# Edits to a minibinder against an SOS response-associated peptidase

The target was an SOS response-associated peptidase from Zoogloeaceae.

Target sequence: MCSNYHPIGHKELSFFDVPPIDDDIPTGDVYPGGGAPLIYRSGDSAPRASVLGTFGLLPVWAEEPGFAKRTYNARSETVAEKPSFRNAWRKRQLCIVPVSAFYEPCYETGKAVWWAIQRADGRPMALAALWERNTWGEGMPRWSFVVVKY

Starting minibinder: DDDDLLDAAERVIERNRNRPPADRPYFRIDSRDEEKTVPVDDDAVVRQRRDDGRVVAINLFPIPPAGDDDDDDDDDSGSRTVDLRITKVPR

This is the structural model for those sequences.
Amino acid sequence: MCSNYHPIGHKELSFFDVPPIDDDIPTGDVYPGGGAPLIYRSGDSAPRASVLGTFGLLPVWAEEPGFAKRTYNARSETVAEKPSFRNAWRKRQLCIVPVSAFYEPCYETGKAVWWAIQRADGRPMALAALWERNTWGEGMPRWSFVVVKY
Amino acid sequence: DDDDLLDAAERVIERNRNRPPADRPYFRIDSRDEEKTVPVDDDAVVRQRRDDGRVVAINLFPIPPAGDDDDDDDDDSGSRTVDLRITKVPR
Repeated sequence: MCSNYHPIGHKELSFFDVPPIDDDIPTGDVYPGGGAPLIYRSGDSAPRASVLGTFGLLPVWAEEPGFAKRTYNARSETVAEKPSFRNAWRKRQLCIVPVSAFYEPCYETGKAVWWAIQRADGRPMALAALWERNTWGEGMPRWSFVVVKY
Repeated sequence: DDDDLLDAAERVIERNRNRPPADRPYFRIDSRDEEKTVPVDDDAVVRQRRDDGRVVAINLFPIPPAGDDDDDDDDDSGSRTVDLRITKVPR
């Protein structure tokens, strides 16, 4: 389960052929409820774009941002059926979550030993994800995303 | 069009929705190592063995270098792999 990762900065966005994000990108590792870049496409022929989104998908019916702490990972096997994710999947709201490193625990010893996974050449990686845009709370769309794992 | 990252993400999720768990590829991270380099395919899923024998994995794409040519003029370059560096986090 990916519960934290190190996002890319502005310079690494060029690896994904997207314009810079206007806002500052948060530095440091991202945890559920935190903000990080995602890369999406607004139409089949549209160029890729990037925005900041909340790690943890906020379905359109969610009324508060704390919901993201329950929706930061989805399983491929059930993504089409789970109430939190099925709308984004049905609409094919795919995104890429760019990362410089992600972290996985190993419990072989009975306690979590954390491992960082990154490319040996220092280039970024991408995680498959789904996005949602929620406009509750007056006027400002909030982007959120869920990392879809095996 | 077929090499677009967003289309690739959809295909990987769709493929994994339909795969039996026993057919899914994986590699292991052993807590006794301090650091490991693992070659993976450029569309690989990174997996970790859990205590119950199950594997939990993430769909990821190592981004190829800019300017990769889709016109493959020979087949001996079928080893499109990227080295992952896997390191134990202190504390």

All structures and binding effects described here were predicted by computation, and none was measured at the bench.

## Mutant 1: I63V

I63V scored level with the starting design, which remained the incumbent. In this binder loop, valine packed against target Phe16 and Met125 as isoleucine had, and the backbone hydrogen bond to target Arg119 survived. The extra carbon seemed dispensable.

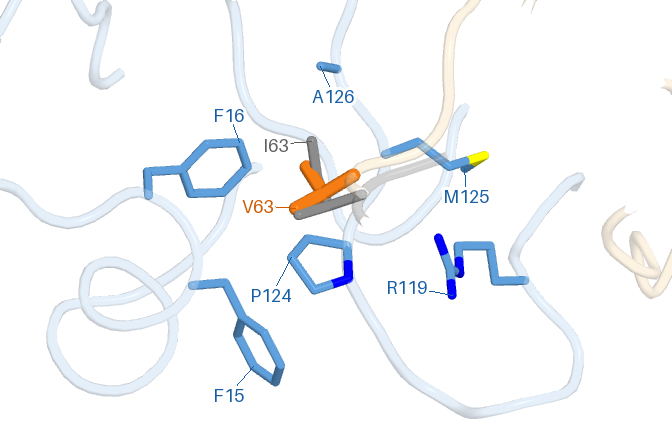
I63V near target Phe16, Arg119 and Met125, with the old side chain in gray, the new one in orange and target residues in blue. Throughout, dashed lines are the polar contacts of just the one model drawn; the description keeps to bonds found in a majority of the models.

## Mutant 2: K88R

K88R left the modelled interaction about as strong as before and was not kept. On the binder's fourth strand, either long, positive side chain lay against target Val113 and Trp115.

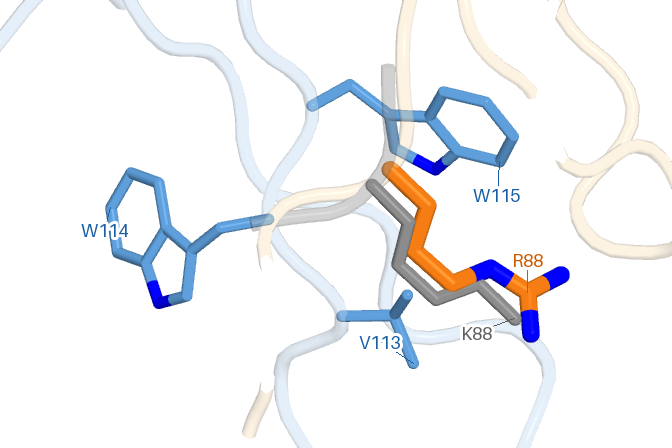
K88R beside target Val113, Trp114 and Trp115.

## Mutant 3: S31A

S31A made no appreciable difference to predicted binding and was dropped. The binder loop lost a side-chain hydrogen bond and packing with target Glu108 but kept its backbone bond to that residue, suggesting that the hydroxyl added little.

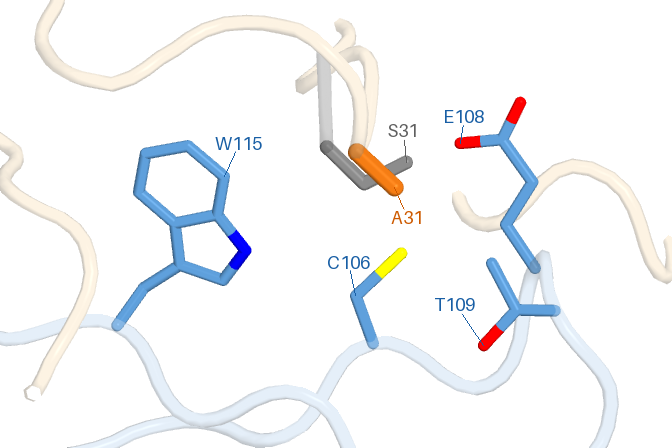
S31A with target Cys106, Glu108, Thr109 and Trp115.

## Mutant 4: P20A

The P20A mutant scored alongside the incumbent and did not replace it. Neither proline nor alanine made lasting contact with the target from this loop position.

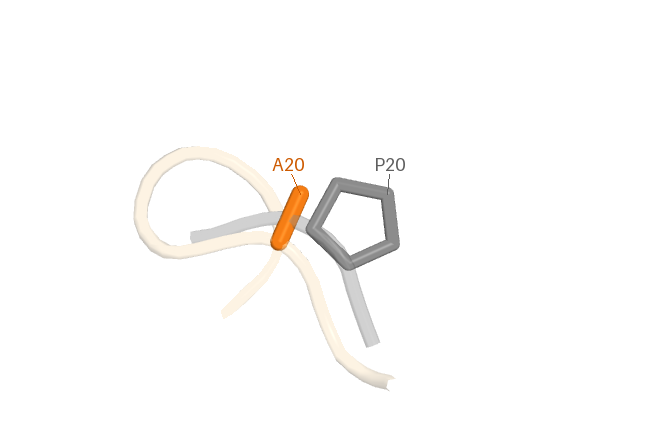
P20A, with no target residue near enough to draw.

## Mutant 5: D30N

D30N was predicted to be neutral, so the starting design stayed. Both loop side chains only grazed target Glu108 and Trp115, perhaps too lightly for removal of a negative charge to matter.

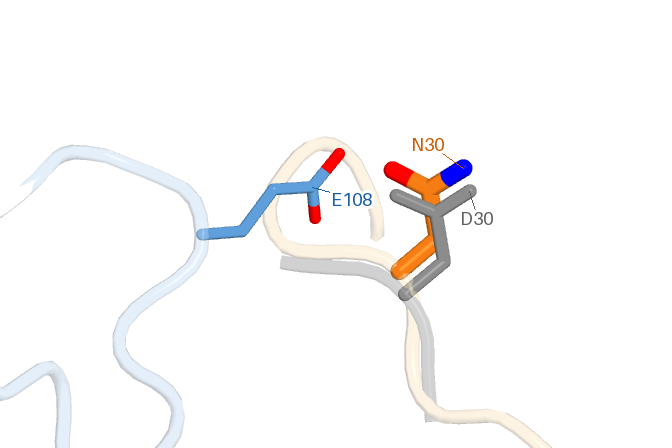
D30N near target Glu108.

## Mutant 6: P65L

With P65L the modelled interaction got stronger, and this mutant became the incumbent. Binder Pro65 had only brushed target Arg123, whereas leucine reached from the loop to pack against target Phe15, Arg119 and Arg123. An aromatic ring and the hydrocarbon stems of arginines make a plausible seat for leucine.

Removing proline may also have let the backbone resettle, since contacts changed elsewhere. Binder Gly53 gained a backbone hydrogen bond with target Glu108, while binder Arg24 lost its salt bridge to target Glu77.

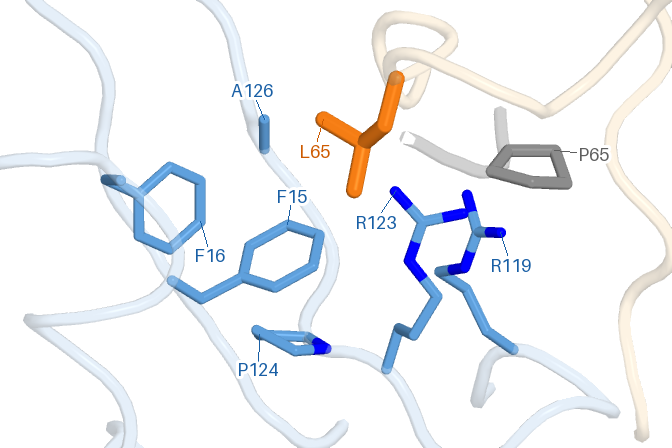
P65L near target Phe15, Arg119 and Arg123, with the old binder laid onto the new pose.

## Mutant 7: D68F

D68F scored about the same as the new incumbent and was set aside. Binder Asp68, in a loop, had formed salt bridges with target Arg119 and Arg123 while sitting near the like charge of target Asp121. Phenylalanine instead packed against target Phe15, Phe16 and Ala126, and this hydrophobic contact may have offset the lost charge pairing.

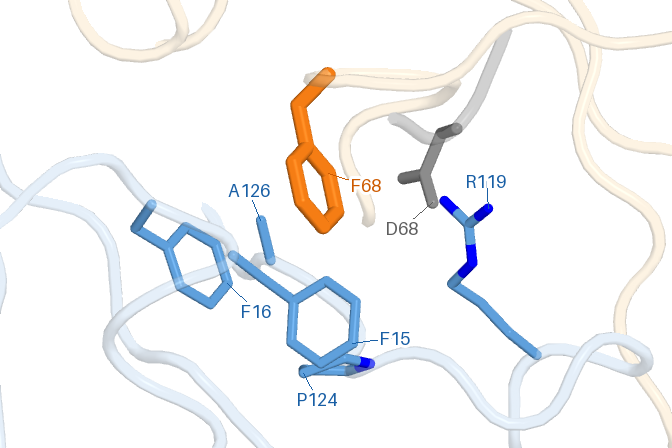
D68F near target Phe15, Phe16 and Ala126, with the old binder superimposed on the new pose.

## Mutant 8: R54A, L60P, F61L

Together, R54A, L60P and F61L left predicted binding essentially unchanged, and the incumbent stood. All three lay in binder loops. Ala54 still touched target Glu108. Pro60 retained leucine's contacts with target Cys2, Phe102 and Leu127 but not Val147 or Lys149.

Binder Phe61 had rested only on target Tyr150. Leu61 added packing with target Val148 and Lys149, plus backbone hydrogen bonds to target Ala128 and Val148. Gains there may have cancelled losses elsewhere, though the edits were not separated.

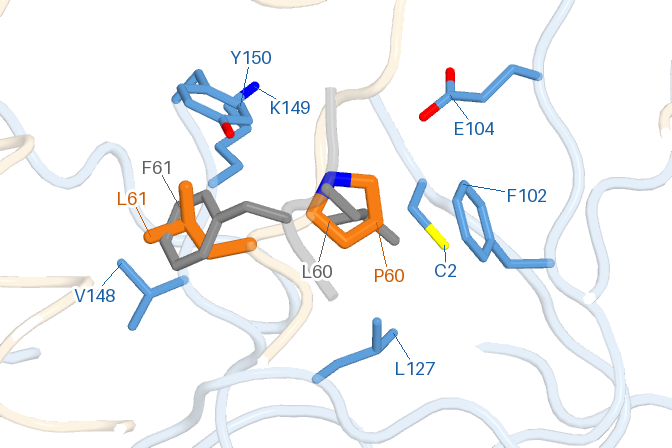
L60P and F61L among target Phe102, Leu127, Val148, Lys149 and Tyr150.

## Mutant 9: I13M, I58F, I63Y

The mutant carrying I13M, I58F and I63Y was expected to be a weaker binder and was discarded. Met13, on the binder's first helix, added target Leu94 to its contacts. Phe58, on the binder's third strand, exchanged target Ile117 for Leu127.

Binder Ile63 had by then been packing against target Ala126 and Ala128, with a backbone hydrogen bond to the former. Tyrosine held no steady contact, and the pose shifted. The ring may have been too bulky there, although the other edits could share the blame.

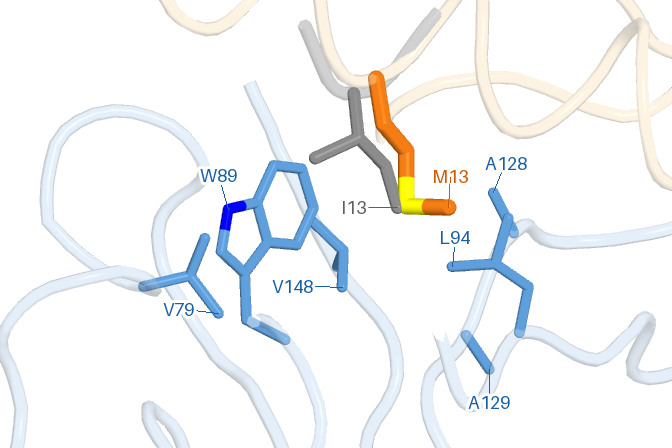
I13M among target Trp89, Leu94, Ala128 and Val148.

## Mutant 10: L65M

L65M neither strengthened nor weakened the modelled interaction appreciably, so leucine stayed. Methionine kept the loop's contact with target Phe15 and traded target Arg119 and Arg123 for Phe16. Either hydrophobic side chain appeared to serve.

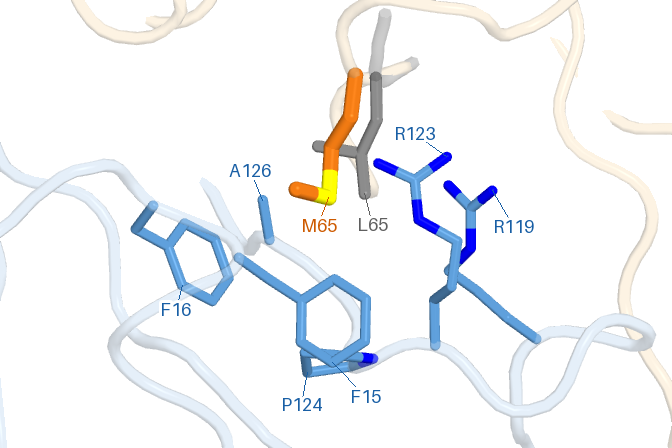
L65M beside target Phe15, Phe16, Arg119 and Arg123.

## Mutant 11: I29V, F61L, P62I

I29V, F61L and P62I were jointly predicted to stabilize the complex, and all three loop edits were carried forward. Binder Val29 kept target Trp115 but lost Cys106. Binder Leu61 again made backbone hydrogen bonds with target Ala128 and Val148 and packed along target Val148 to Tyr150. Binder Ile62 touched target Phe102 and Met125, where proline had touched Met125 and Leu127.

The backbone pairing was a plausible contributor, this time with binder Leu60 intact. However, F61L had also appeared in a neutral combination, and no single edit could be credited.

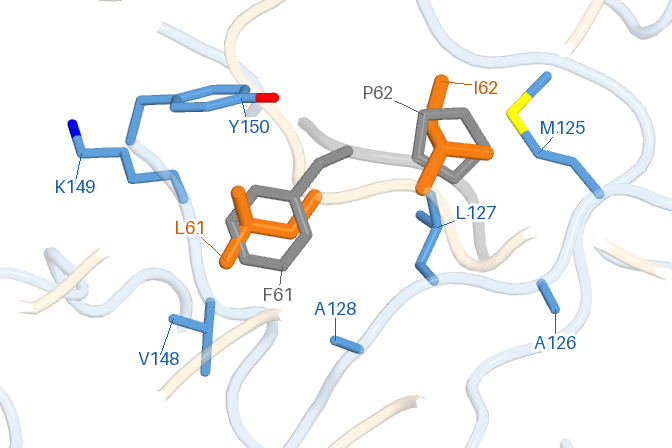
F61L and P62I against target Met125, Ala128, Val148 and Tyr150.

## Mutant 12: R17N, R24I, D68K

The combination of R17N, R24I and D68K scored below the incumbent and was rejected. On the binder's first helix, Asn17 gave up packing with target Trp89 for a hydrogen bond to the backbone of target Ser76. In the binder loops, Ile24 kept target Tyr150 and removed a like charge near target Arg75, while Lys68 lost the salt bridges to target Arg119 and Arg123. Reversing the charge beside those arginines may have outweighed any relief.

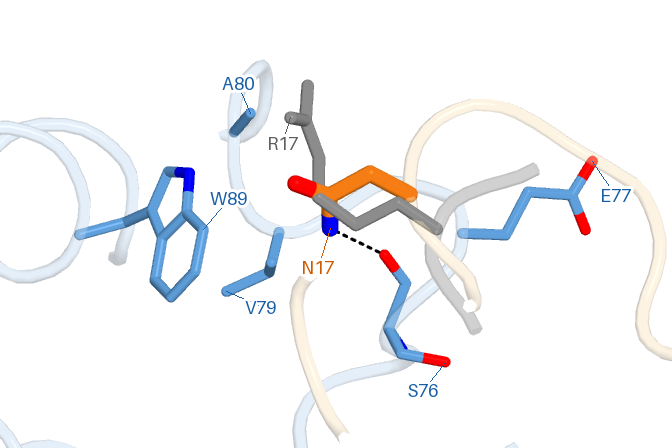
R17N near target Ser76, Glu77 and Trp89.

## Mutant 13: D33E, L60I, I63F

The modelled interaction got much weaker with D33E, L60I and I63F, and none was kept. Binder position 33 only skimmed target Trp115 in either form. Binder Ile60 held target Phe102 and Leu127 but lost Cys2 and Val147. Binder Phe63 lost the backbone bond to target Ala126 and packing with Leu127 and Ala128. This loop seemed sensitive to side-chain shape, with a ring at position 63 again suspect but not isolated.

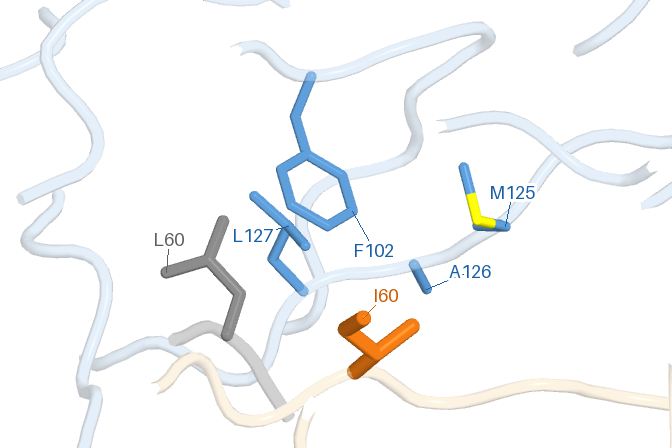
L60I near target Phe102, Met125 and Leu127, with the old binder laid onto the new pose.

## Mutant 14: A57N, I58R, V89Y

A57N, I58R and V89Y were predicted to destabilize the complex greatly and were dropped. On the binder's third strand, Asn57 lost a faint contact with target Glu104. Its neighbour Arg58 gave up packing against target Ile117 and brought a positive charge near target Lys149, a likely penalty. Binder Tyr89 preserved valine's loop contacts and added a hydrogen bond to target Asp29, which did not rescue the mutant.

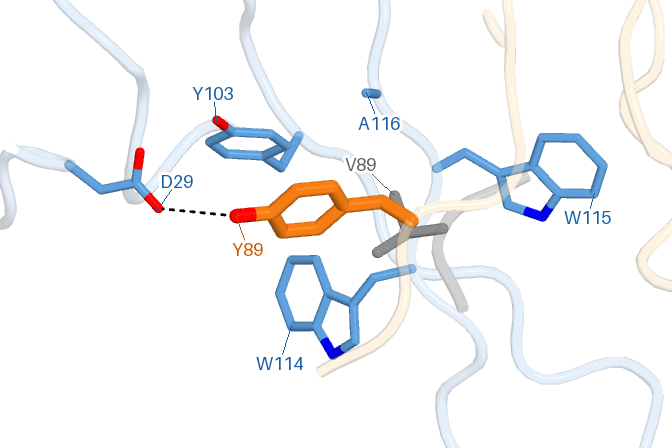
V89Y with target Asp29, Tyr103, Trp114 and Trp115.

## Mutant 15: D7N

D7N scored on a par with the incumbent, which stayed. The binder's first helix lost a salt bridge to target Arg41, leaving only a glancing contact, so that charge pair apparently contributed little.

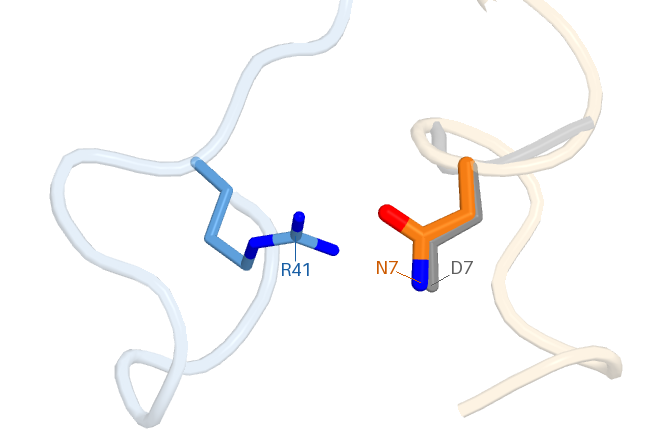
D7N beside target Arg41.

## Mutant 16: A57T

A57T was expected to give a weaker binder and was not retained. Both residues on the third strand scarcely reached target Glu104, so the local contacts did not explain the result. The effect may have been indirect: binder Ile63 lost target Leu127, and binder Leu65 lost target Phe15.

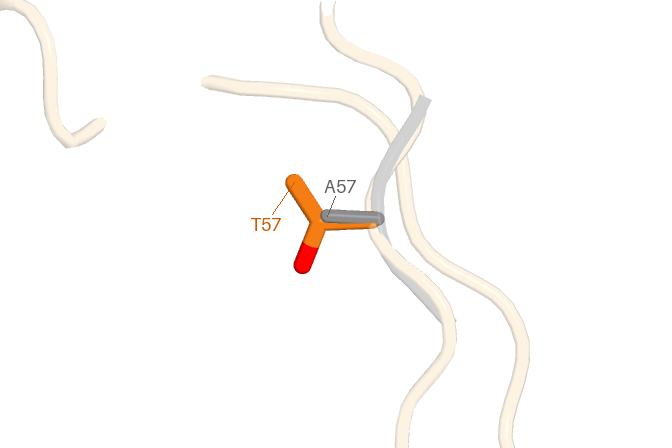
A57T, with no target residue close enough to show.

## Mutant 17: D68W

D68W weakened the modelled interaction, and aspartate stayed. Tryptophan surrendered the loop's salt bridges to target Arg119 and Arg123 and merely grazed the former. Unlike the earlier phenylalanine, it found no packing in exchange, which could explain their different outcomes.

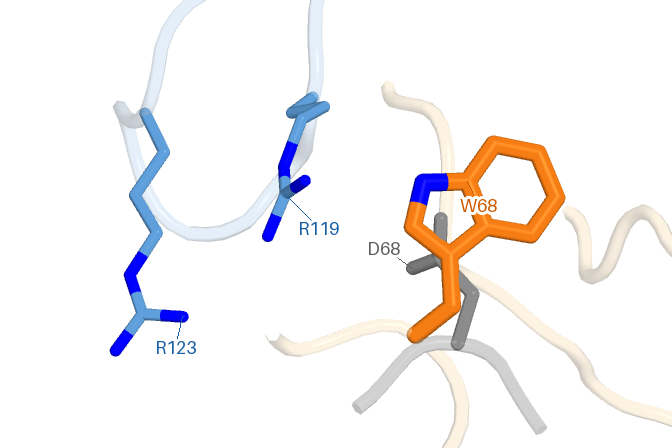
D68W near target Arg119 and Arg123.

## Mutant 18: E14K, D30E, V56E

With E14K, D30E and V56E, the design scored far below the incumbent and was discarded. Binder Lys14 still lay against target Trp89, although Glu10 and Arg17 on the same helix lost packing with target Arg92 and Trp89, respectively. Binder Glu30 made only faint contacts from its loop. On the third strand, binder Glu56 lost valine's packing against target Trp115. Replacing that hydrophobic contact with a charge was a plausible cause, but it was not tested alone.

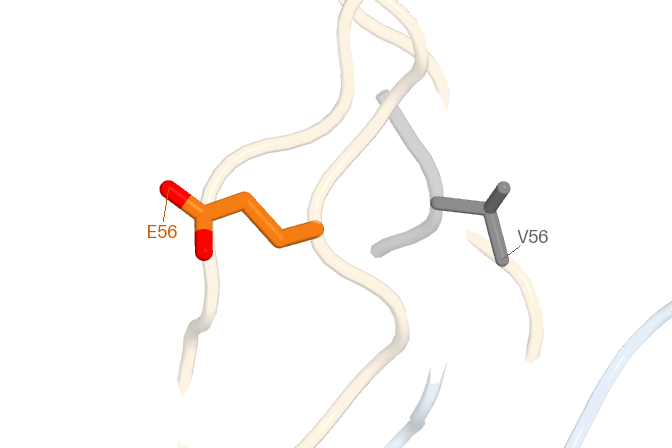
V56E, with the old binder laid onto the new pose and no target residue within drawing range.

## The final design

Mutant 11 was the best overall. It carried I29V, F61L, P62I and P65L, scored far above the start and had a confidently predicted interface.

Final sequence: DDDDLLDAAERVIERNRNRPPADRPYFRVDSRDEEKTVPVDDDAVVRQRRDDGRVVAINLLIIPLAGDDDDDDDDDSGSRTVDLRITKVPR

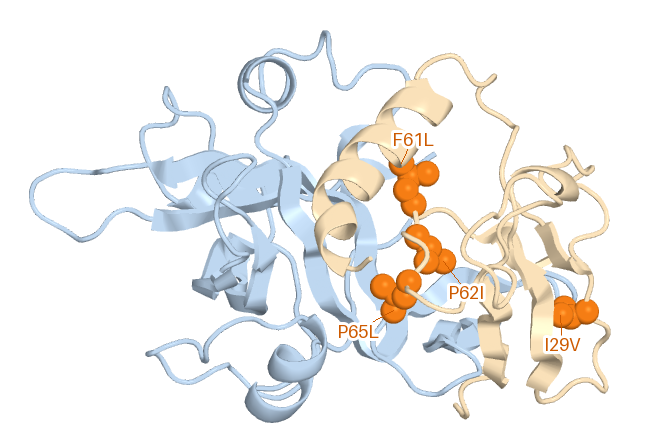
The whole final complex, with the target in pale blue, the binder in pale orange and side chains that differ from the start as orange spheres.

## What the predictions favored

The predictions favored an aliphatic binder loop whose backbone paired with the target. Binder Leu60 and Ile62 packed around target Phe102, binder Leu61 and Ile63 bonded to the target strands bearing Ala126, Ala128 and Val148, and leucine or methionine at binder position 65 reached target Phe15. Binder Asp68 complemented target Arg119 and Arg123, and its replacement was tolerated only when new packing appeared.

Nearby, the favored pattern was hydrophobic binder Val56 and Ile58, against target Trp115 and Ile117, with a small alanine between them. The binder's first helix supplied further hydrophobic packing through Leu5, Leu6 and Ile13, and binder residues 83 to 89 paired with the target backbone from Ala120 to Trp114, though both regions were only lightly probed. Conservative changes at binder positions 7, 30, 31 and 88 mattered little.

The predictions argued against threonine at binder position 57 and tryptophan at 68. Less certainly, because those edits came in groups, they also disfavored aromatic rings at 63, isoleucine at 60, charges at 56 or 58, and a positive charge at 68.